# Designing a minibinder for the RRP44 PINc domain

The target was the PINc domain of the human exosome complex exonuclease RRP44.

Target sequence: HYLLPDTNVLLHQIDVLEDPAIRNVIVLQTVLQEVRNRSAPVYKRIRDVTNNQEKHFYTFTNEHHRETYVEQEQGENANDRNDRAIRVAAKWYNEHLKKMSADNQLQVIFITNDRRNKE

Starting binder: SRREIRALLERAKELFAEAKEELEENGADEEDFELAEDFERDALQHLRYAIRHPEEFIDNFAEKFEASIKSDVRWIVSQ

Structure prediction before any mutation:
Amino acid sequence: HYLLPDTNVLLHQIDVLEDPAIRNVIVLQTVLQEVRNRSAPVYKRIRDVTNNQEKHFYTFTNEHHRETYVEQEQGENANDRNDRAIRVAAKWYNEHLKKMSADNQLQVIFITNDRRNKE
Amino acid sequence: SRREIRALLERAKELFAEAKEELEENGADEEDFELAEDFERDALQHLRYAIRHPEEFIDNFAEKFEASIKSDVRWIVSQ
């Protein structure tokens, strides 16, 4: 299983993600940027975990990738656009893993406290 | 747009060199220099991948990534 935490999970529960039992985490570029803007200490901890090869923490540059980049829509504020970018990237990643797995054993679990992101 | 990405790769080296010079002038410690080197390594690796696979990236990737590098540099120096 792969975990895909949102911004609030990283900001408030980074200690859980640092636990040696937690592996195979994907952190989206959109989420990383929000964390850096809100907490330099948490952001630096994420970078330290990503550099630990035993954790298998990966970053995905969804803002630069053709299939996951989203433009801000008319009437959409930056926070809502970022939430939509996260949903698009999570859906793409989950569908990409399903195409790569004949028995669908690989799953992406999106972790959020925000009910708007629980679709 | 492989040519633009290659030009950005060389530009990125210059931007990070300028950041390290500013860190030195400010009397920054070794942790700050290590942070700058981590960012540079990540940026150059990403650009090298983009040179090999330009079709995977948005049309204005070089412009957006350069803006991202400038934002990274300003953040690093401010730490």

All structures and binding outcomes here were computed, and none was tested by experiment.

## Mutant 1

Given Phe39→Leu + Ile58→Val, the mutant was expected to bind slightly better than the starting design, and it became the running best. In the binder's second helix, Phe39 had rested against target Tyr43 and Arg47, which the smaller leucine only grazed. Nearby, binder Leu35 gained contact with target Lys44, and binder Asp38 formed a salt bridge with target Arg47. In the binder's loop, Val58 kept isoleucine's backbone hydrogen bond to target His64 and its packing against His64 and Tyr69.

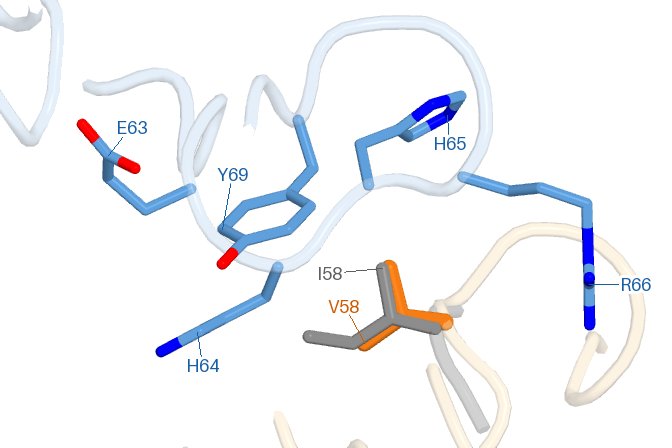
Ile58→Val, with the old side chain gray, the new one orange, and target Glu63, His64, His65, Arg66 and Tyr69 blue. Only one of the repeated predictions is pictured each time, with dashes for its possible hydrogen bonds; the text goes by what most predictions agree on, which may be fewer bonds.

## Mutant 2

The predicted consequence of Glu31→Gln + Glu56→Ser was preserved binding, so the running best stood. Binder Glu31 had hardly reached the target. Ser56 gave up packing against target His65 but kept the hydrogen bond to target Arg66, which joined the two backbones and so needed no particular side chain.

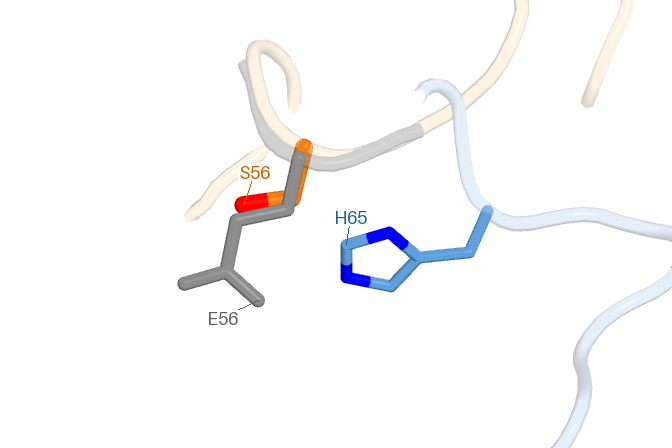
Glu56→Ser beside target His65.

## Mutant 3

The Phe57→Tyr + Trp75→Met mutant showed poorer predicted binding and was dropped. Binder Phe57 had leaned on target His64, while Trp75, in the third helix, had covered target Arg36, Ala40, Tyr43 and Lys44. The mutant could not be placed reliably on the target. Flexible methionine may have been a poor substitute for a broad ring, but the tyrosine could also have contributed.

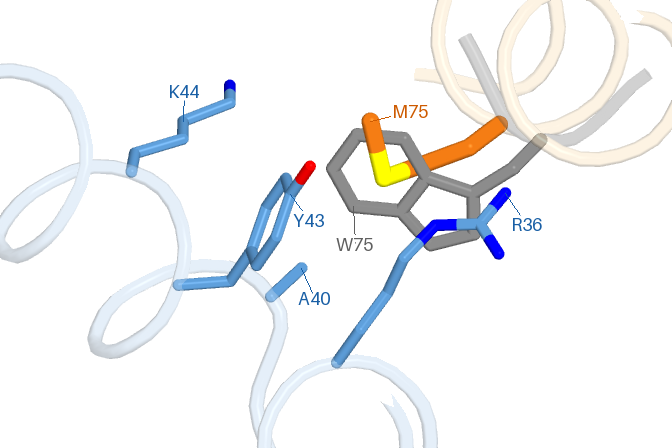
Trp75→Met with target Arg36, Ala40, Tyr43 and Lys44.

## Mutant 4

Leu35→Gly + Glu55→Gln + Phe57→Asp + Ser71→Glu greatly weakened modelled binding and was discarded. In the running best, Leu35 lay against target Lys44 and Arg47, the backbones of Glu55 and Phe57 bonded to target Arg66, and Ser71 bonded to target Arg36. No dependable complex emerged for comparison. Removing two hydrophobic side chains and putting glycine in a helix were plausible causes.

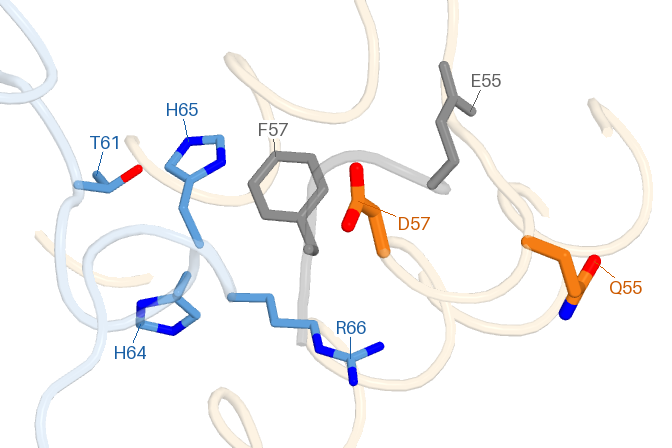
Phe57→Asp + Glu55→Gln with target Thr61, His64, His65 and Arg66.

## Mutant 5

Introduced into the binder, Val58→Ile + Trp75→Phe left predicted affinity about the same, and neither swap was kept. Ile58 made the same contacts as valine. Phe75 still covered target Arg36, Ala40 and Tyr43 but missed Lys44, which gained a hydrogen bond with binder Gln79. A smaller aromatic ring seemed sufficient for this patch.

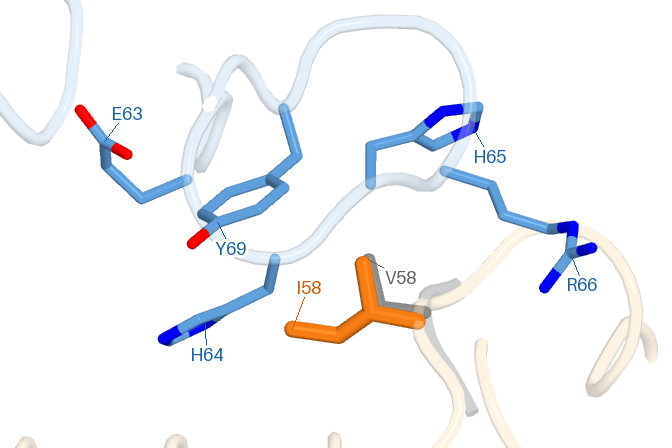
Val58→Ile with target Glu63 to Arg66 and Tyr69.

## Mutant 6

Glu56→Asn + Phe57→Gln + Val58→Thr + Gln79→Phe, assessed against the target, gave a predicted loss in affinity and was set aside. The binder's loop kept its backbone hydrogen bonds, but Gln57 lacked the ring's contact with target His64, and binder Lys64 stopped packing against target His64 and Tyr69. Phe79 found no stable partner. A more polar loop may have suited this aromatic patch less well, though no swap was isolated.

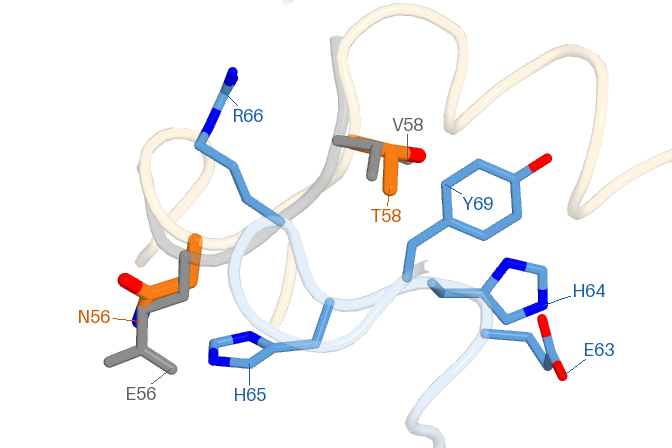
Val58→Thr + Glu56→Asn with target Glu63 to Arg66 and Tyr69.

## Mutant 7

Given Leu35→Gln + Val58→His + Lys64→Asn + Ser71→Trp, the mutant was expected to fall far short of the running best and was rejected. Binder Val58 and Lys64 had both pressed against target His64 and Tyr69, while binder Leu35 and Ser71 had met the target's basic residues. Disturbing several contact regions at once probably mattered, but the new complex was too uncertain to show how.

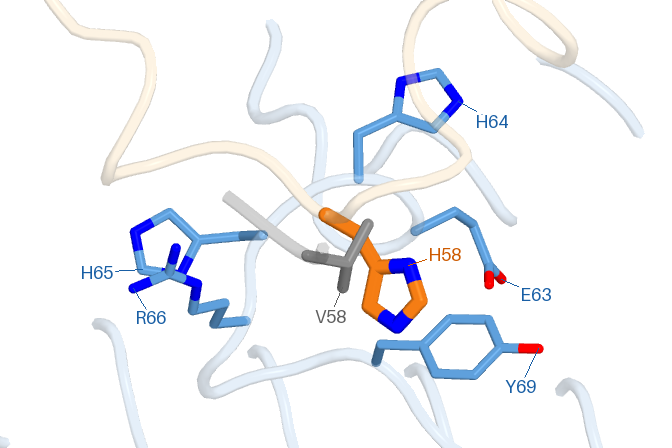
Val58→His with target Glu63 to Arg66 and Tyr69.

## Mutant 8

The computed consequence of Glu55→Trp + Phe61→Tyr was essentially preserved binding, leaving the running best in place. Binder position 55 bonded to target Arg66 through its backbone, which may explain why so different a side chain was tolerated. Binder Tyr61 sat against target His64 as phenylalanine had.

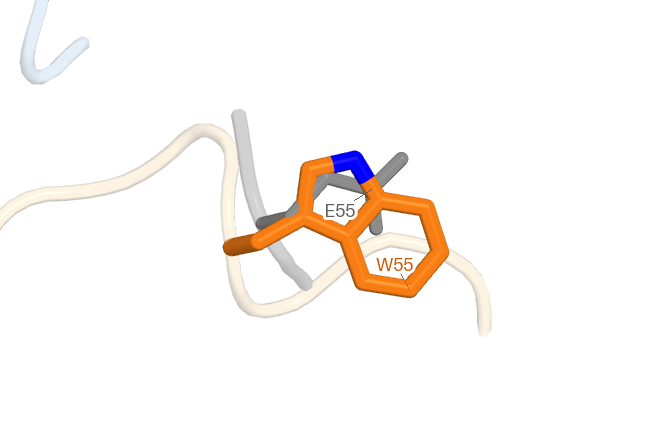
Glu55→Trp, with no target residue near enough to draw.

## Mutant 9

The Glu31→Asp + Trp75→Phe mutant showed about unchanged predicted binding and was not adopted. Binder Asp31 made no lasting contact. As in mutant 5, Phe75 held target Arg36, Ala40 and Tyr43, while binder Gln79 picked up target Lys44, perhaps compensating for the smaller ring.

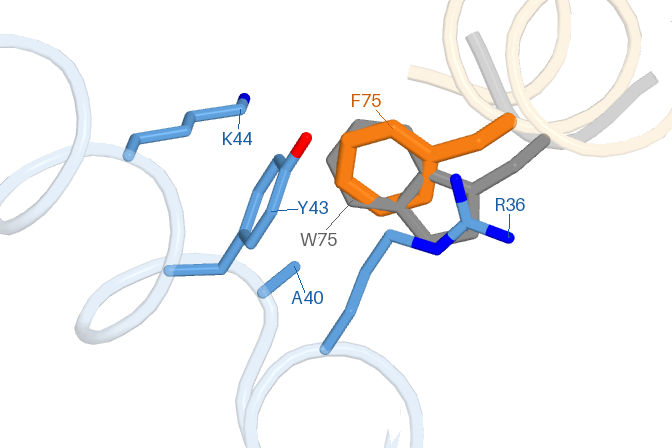
Trp75→Phe with target Arg36, Ala40, Tyr43 and Lys44.

## Mutant 10

Asp38→Tyr + Phe65→Ser had little effect on modelled binding, and the running best remained. Binder Tyr38 traded a salt bridge with target Arg47 and a hydrogen bond to target Asn51 for packing against both and Thr50. Binder Ser65 nearly lost touch with target His64, but binder His46 and Ser68 gained hydrogen bonds to it. Gains and losses may have balanced.

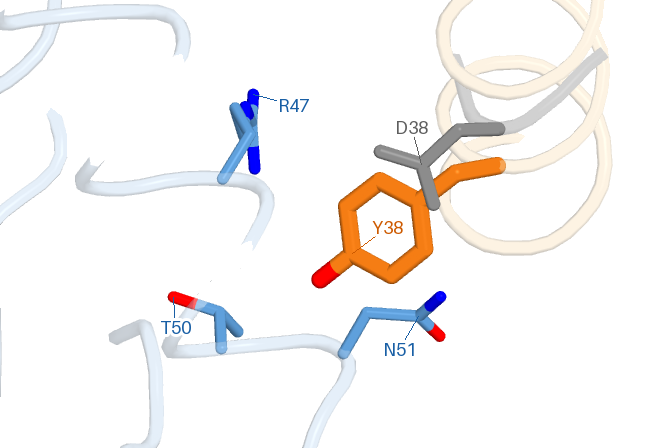
Asp38→Tyr with target Arg47, Thr50 and Asn51.

## Mutant 11

Introduced together, His46→Leu + Phe57→Met + Phe65→Ile + Ser68→Thr improved predicted affinity, giving a new running best. All four changed the surroundings of target His64. Binder Leu46 lost a hydrogen bond to target Thr61 but packed against both Thr61 and His64. Binder Ile65 maintained contact with that histidine, and Thr68 formed a hydrogen bond to it where serine had only brushed it. Binder Met57 no longer lay against it but kept the backbone bond to target Arg66. A better fit around the histidine was a reasonable inference, with no single swap earning the credit.

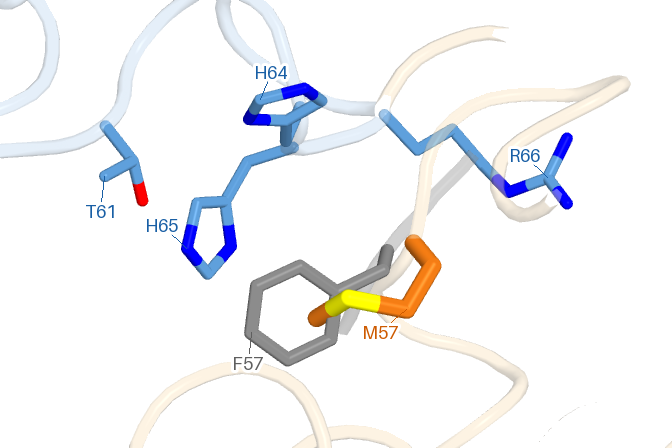
Phe57→Met with target Thr61, His64, His65 and Arg66.

## Mutant 12

Modelled against the target, Glu21→Ala + Asp32→Ser + Leu39→Phe + Ser71→Asp lost affinity and was dropped. Binder positions 21 and 32 had little or no target contact. Phe39 regained its packing against target Tyr43 and Arg47, but binder Leu35 came away from target Lys44 and Arg47, and binder Arg41 sat near the like charge of Arg47. Binder Asp71 lost serine's hydrogen bond to target Arg36 and formed no salt bridge, despite the opposite charges.

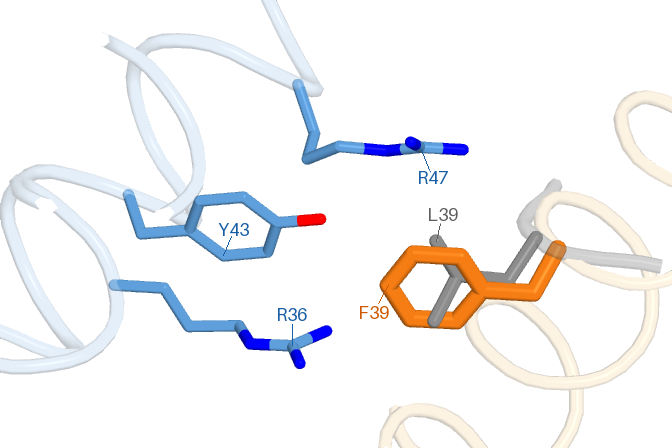
Leu39→Phe with target Arg36, Tyr43 and Arg47.

## Mutant 13

Given Asp38→Glu + Leu46→His + Val58→Ile + Trp75→Phe, the mutant was expected to roughly equal the running best, which was retained. The longer Glu38 reached target Arg47 for a salt bridge, and His46 hydrogen-bonded to target Thr61 and His64. Binder Ile58 and Phe75 behaved as before. The extra polar contacts brought no net predicted gain, possibly because polar groups must shed water to make them.

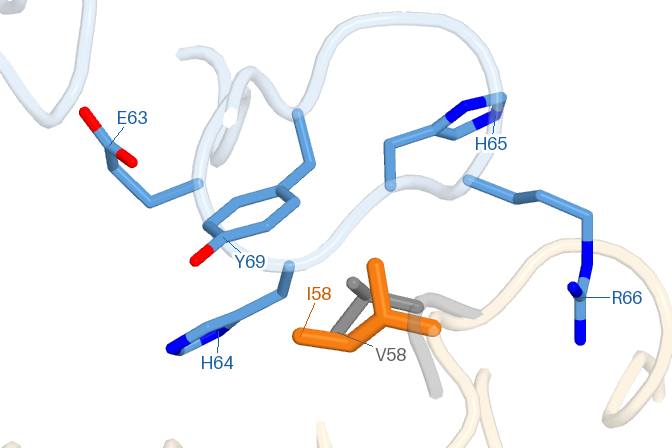
Val58→Ile with target Glu63 to Arg66 and Tyr69.

## Mutant 14

Glu21→Arg + Ser78→Gly slightly improved predicted binding, and both swaps entered the running best. Neither position, in the binder's first and third helices respectively, touched the target consistently before or after. The contacts did not explain this small gain.

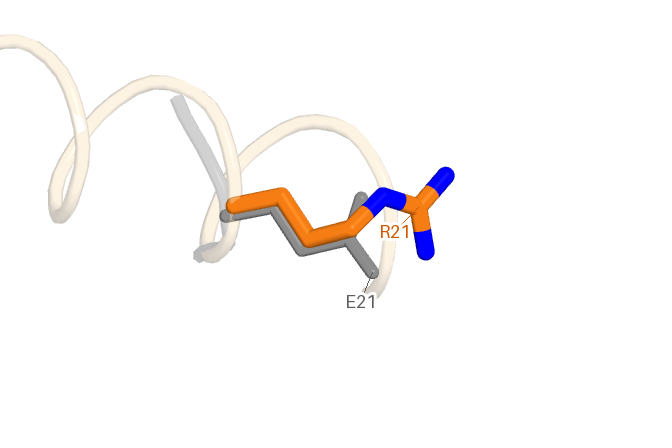
Glu21→Arg, with no target residue near enough to draw.

## Mutant 15

The expected consequence of Thr68→Ser + Ser71→Gln was roughly preserved binding, and the swaps were not kept. They removed hydrogen bonds to target His64 and Arg36 respectively, leaving only glancing contacts. Neither bond therefore appeared essential, a reason not to credit Thr68 alone for mutant 11.

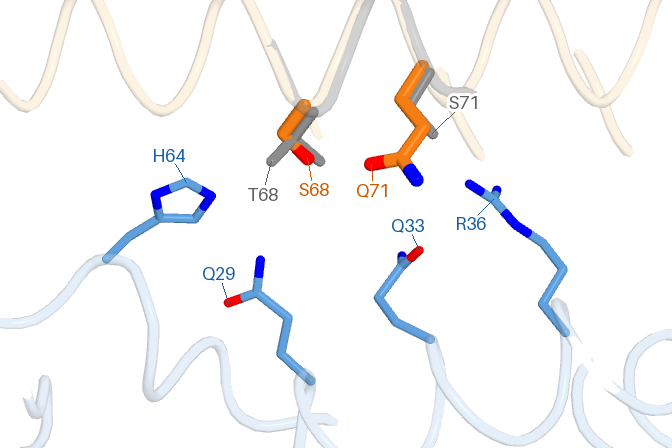
Thr68→Ser + Ser71→Gln with target Gln29, Gln33, Arg36 and His64.

## Mutant 16

The Arg21→Ala + Leu39→Phe + Ser71→Asp + Gly78→Ser mutant showed poorer computed binding and was rejected. Binder positions 21 and 78 stayed clear of the target. As in mutant 12, Phe39 settled against target Tyr43 and Arg47, binder Leu35 lost contact with Arg47, and Asp71 scarcely reached target Arg36. Together with mutant 1, this suggested that leucine suited position 39 better, although Ala21 and Asp71 also accompanied both losses.

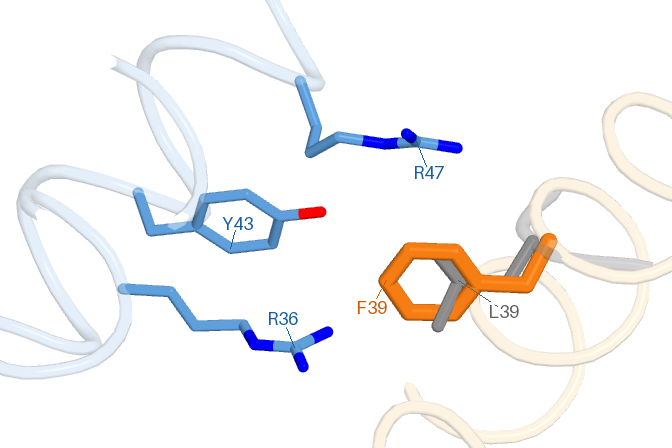
Leu39→Phe beside target Arg36, Tyr43 and Arg47.

## The resulting design

The overall best was mutant 14, which carried the swaps of mutants 1, 11 and 14. It was predicted to bind far better than the start, with moderate confidence in its modelled interface.

Final binder: SRREIRALLERAKELFAEAKRELEENGADEEDFELAEDLERDALQLLRYAIRHPEEMVDNFAEKIEATIKSDVRWIVGQ

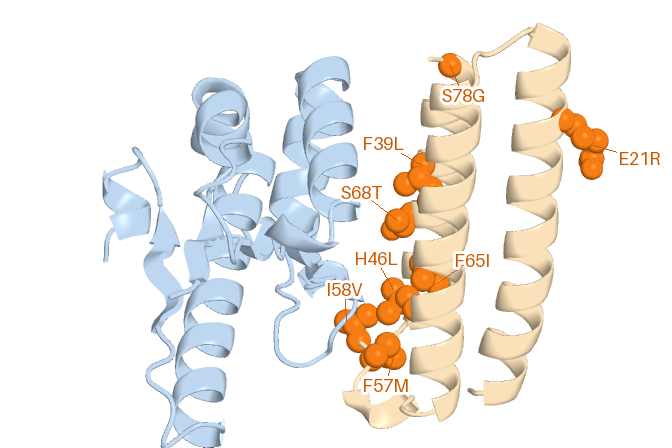
The final complex, with the target pale blue, the binder pale orange and the side chains that differ from the start as orange spheres.

## What this target wants from a binder

The predictions favored surrounding target His64 with mostly hydrophobic side chains, supplied by binder Leu46, Val58, Phe61, Ile65 and Thr68, while binder Val58 and Lys64 met target Tyr69. Binder residues 55 to 58 held target His64 and Arg66 through backbone hydrogen bonds, and binder Asp59 added a salt bridge to Arg66. Positions 55 and 56 tolerated quite different side chains, whereas the better designs had methionine or phenylalanine at 57 and valine or isoleucine at 58.

Along the target's basic helical surface, the favored designs had an aromatic ring at binder position 75, either tryptophan or phenylalanine, and leucines at 35 and 39. Binder Asp32, Asp42 and Asp72 paired with target Lys44, Arg47 and Arg36 respectively, although Asp42 and Asp72 were never varied.

The predictions disfavored combinations that put polar residues at binder positions 57 or 58, removed Leu35, placed methionine at 75, or paired Phe39 with Asp71. Every mutant carried several swaps, so these preferences remained inferences about individual positions.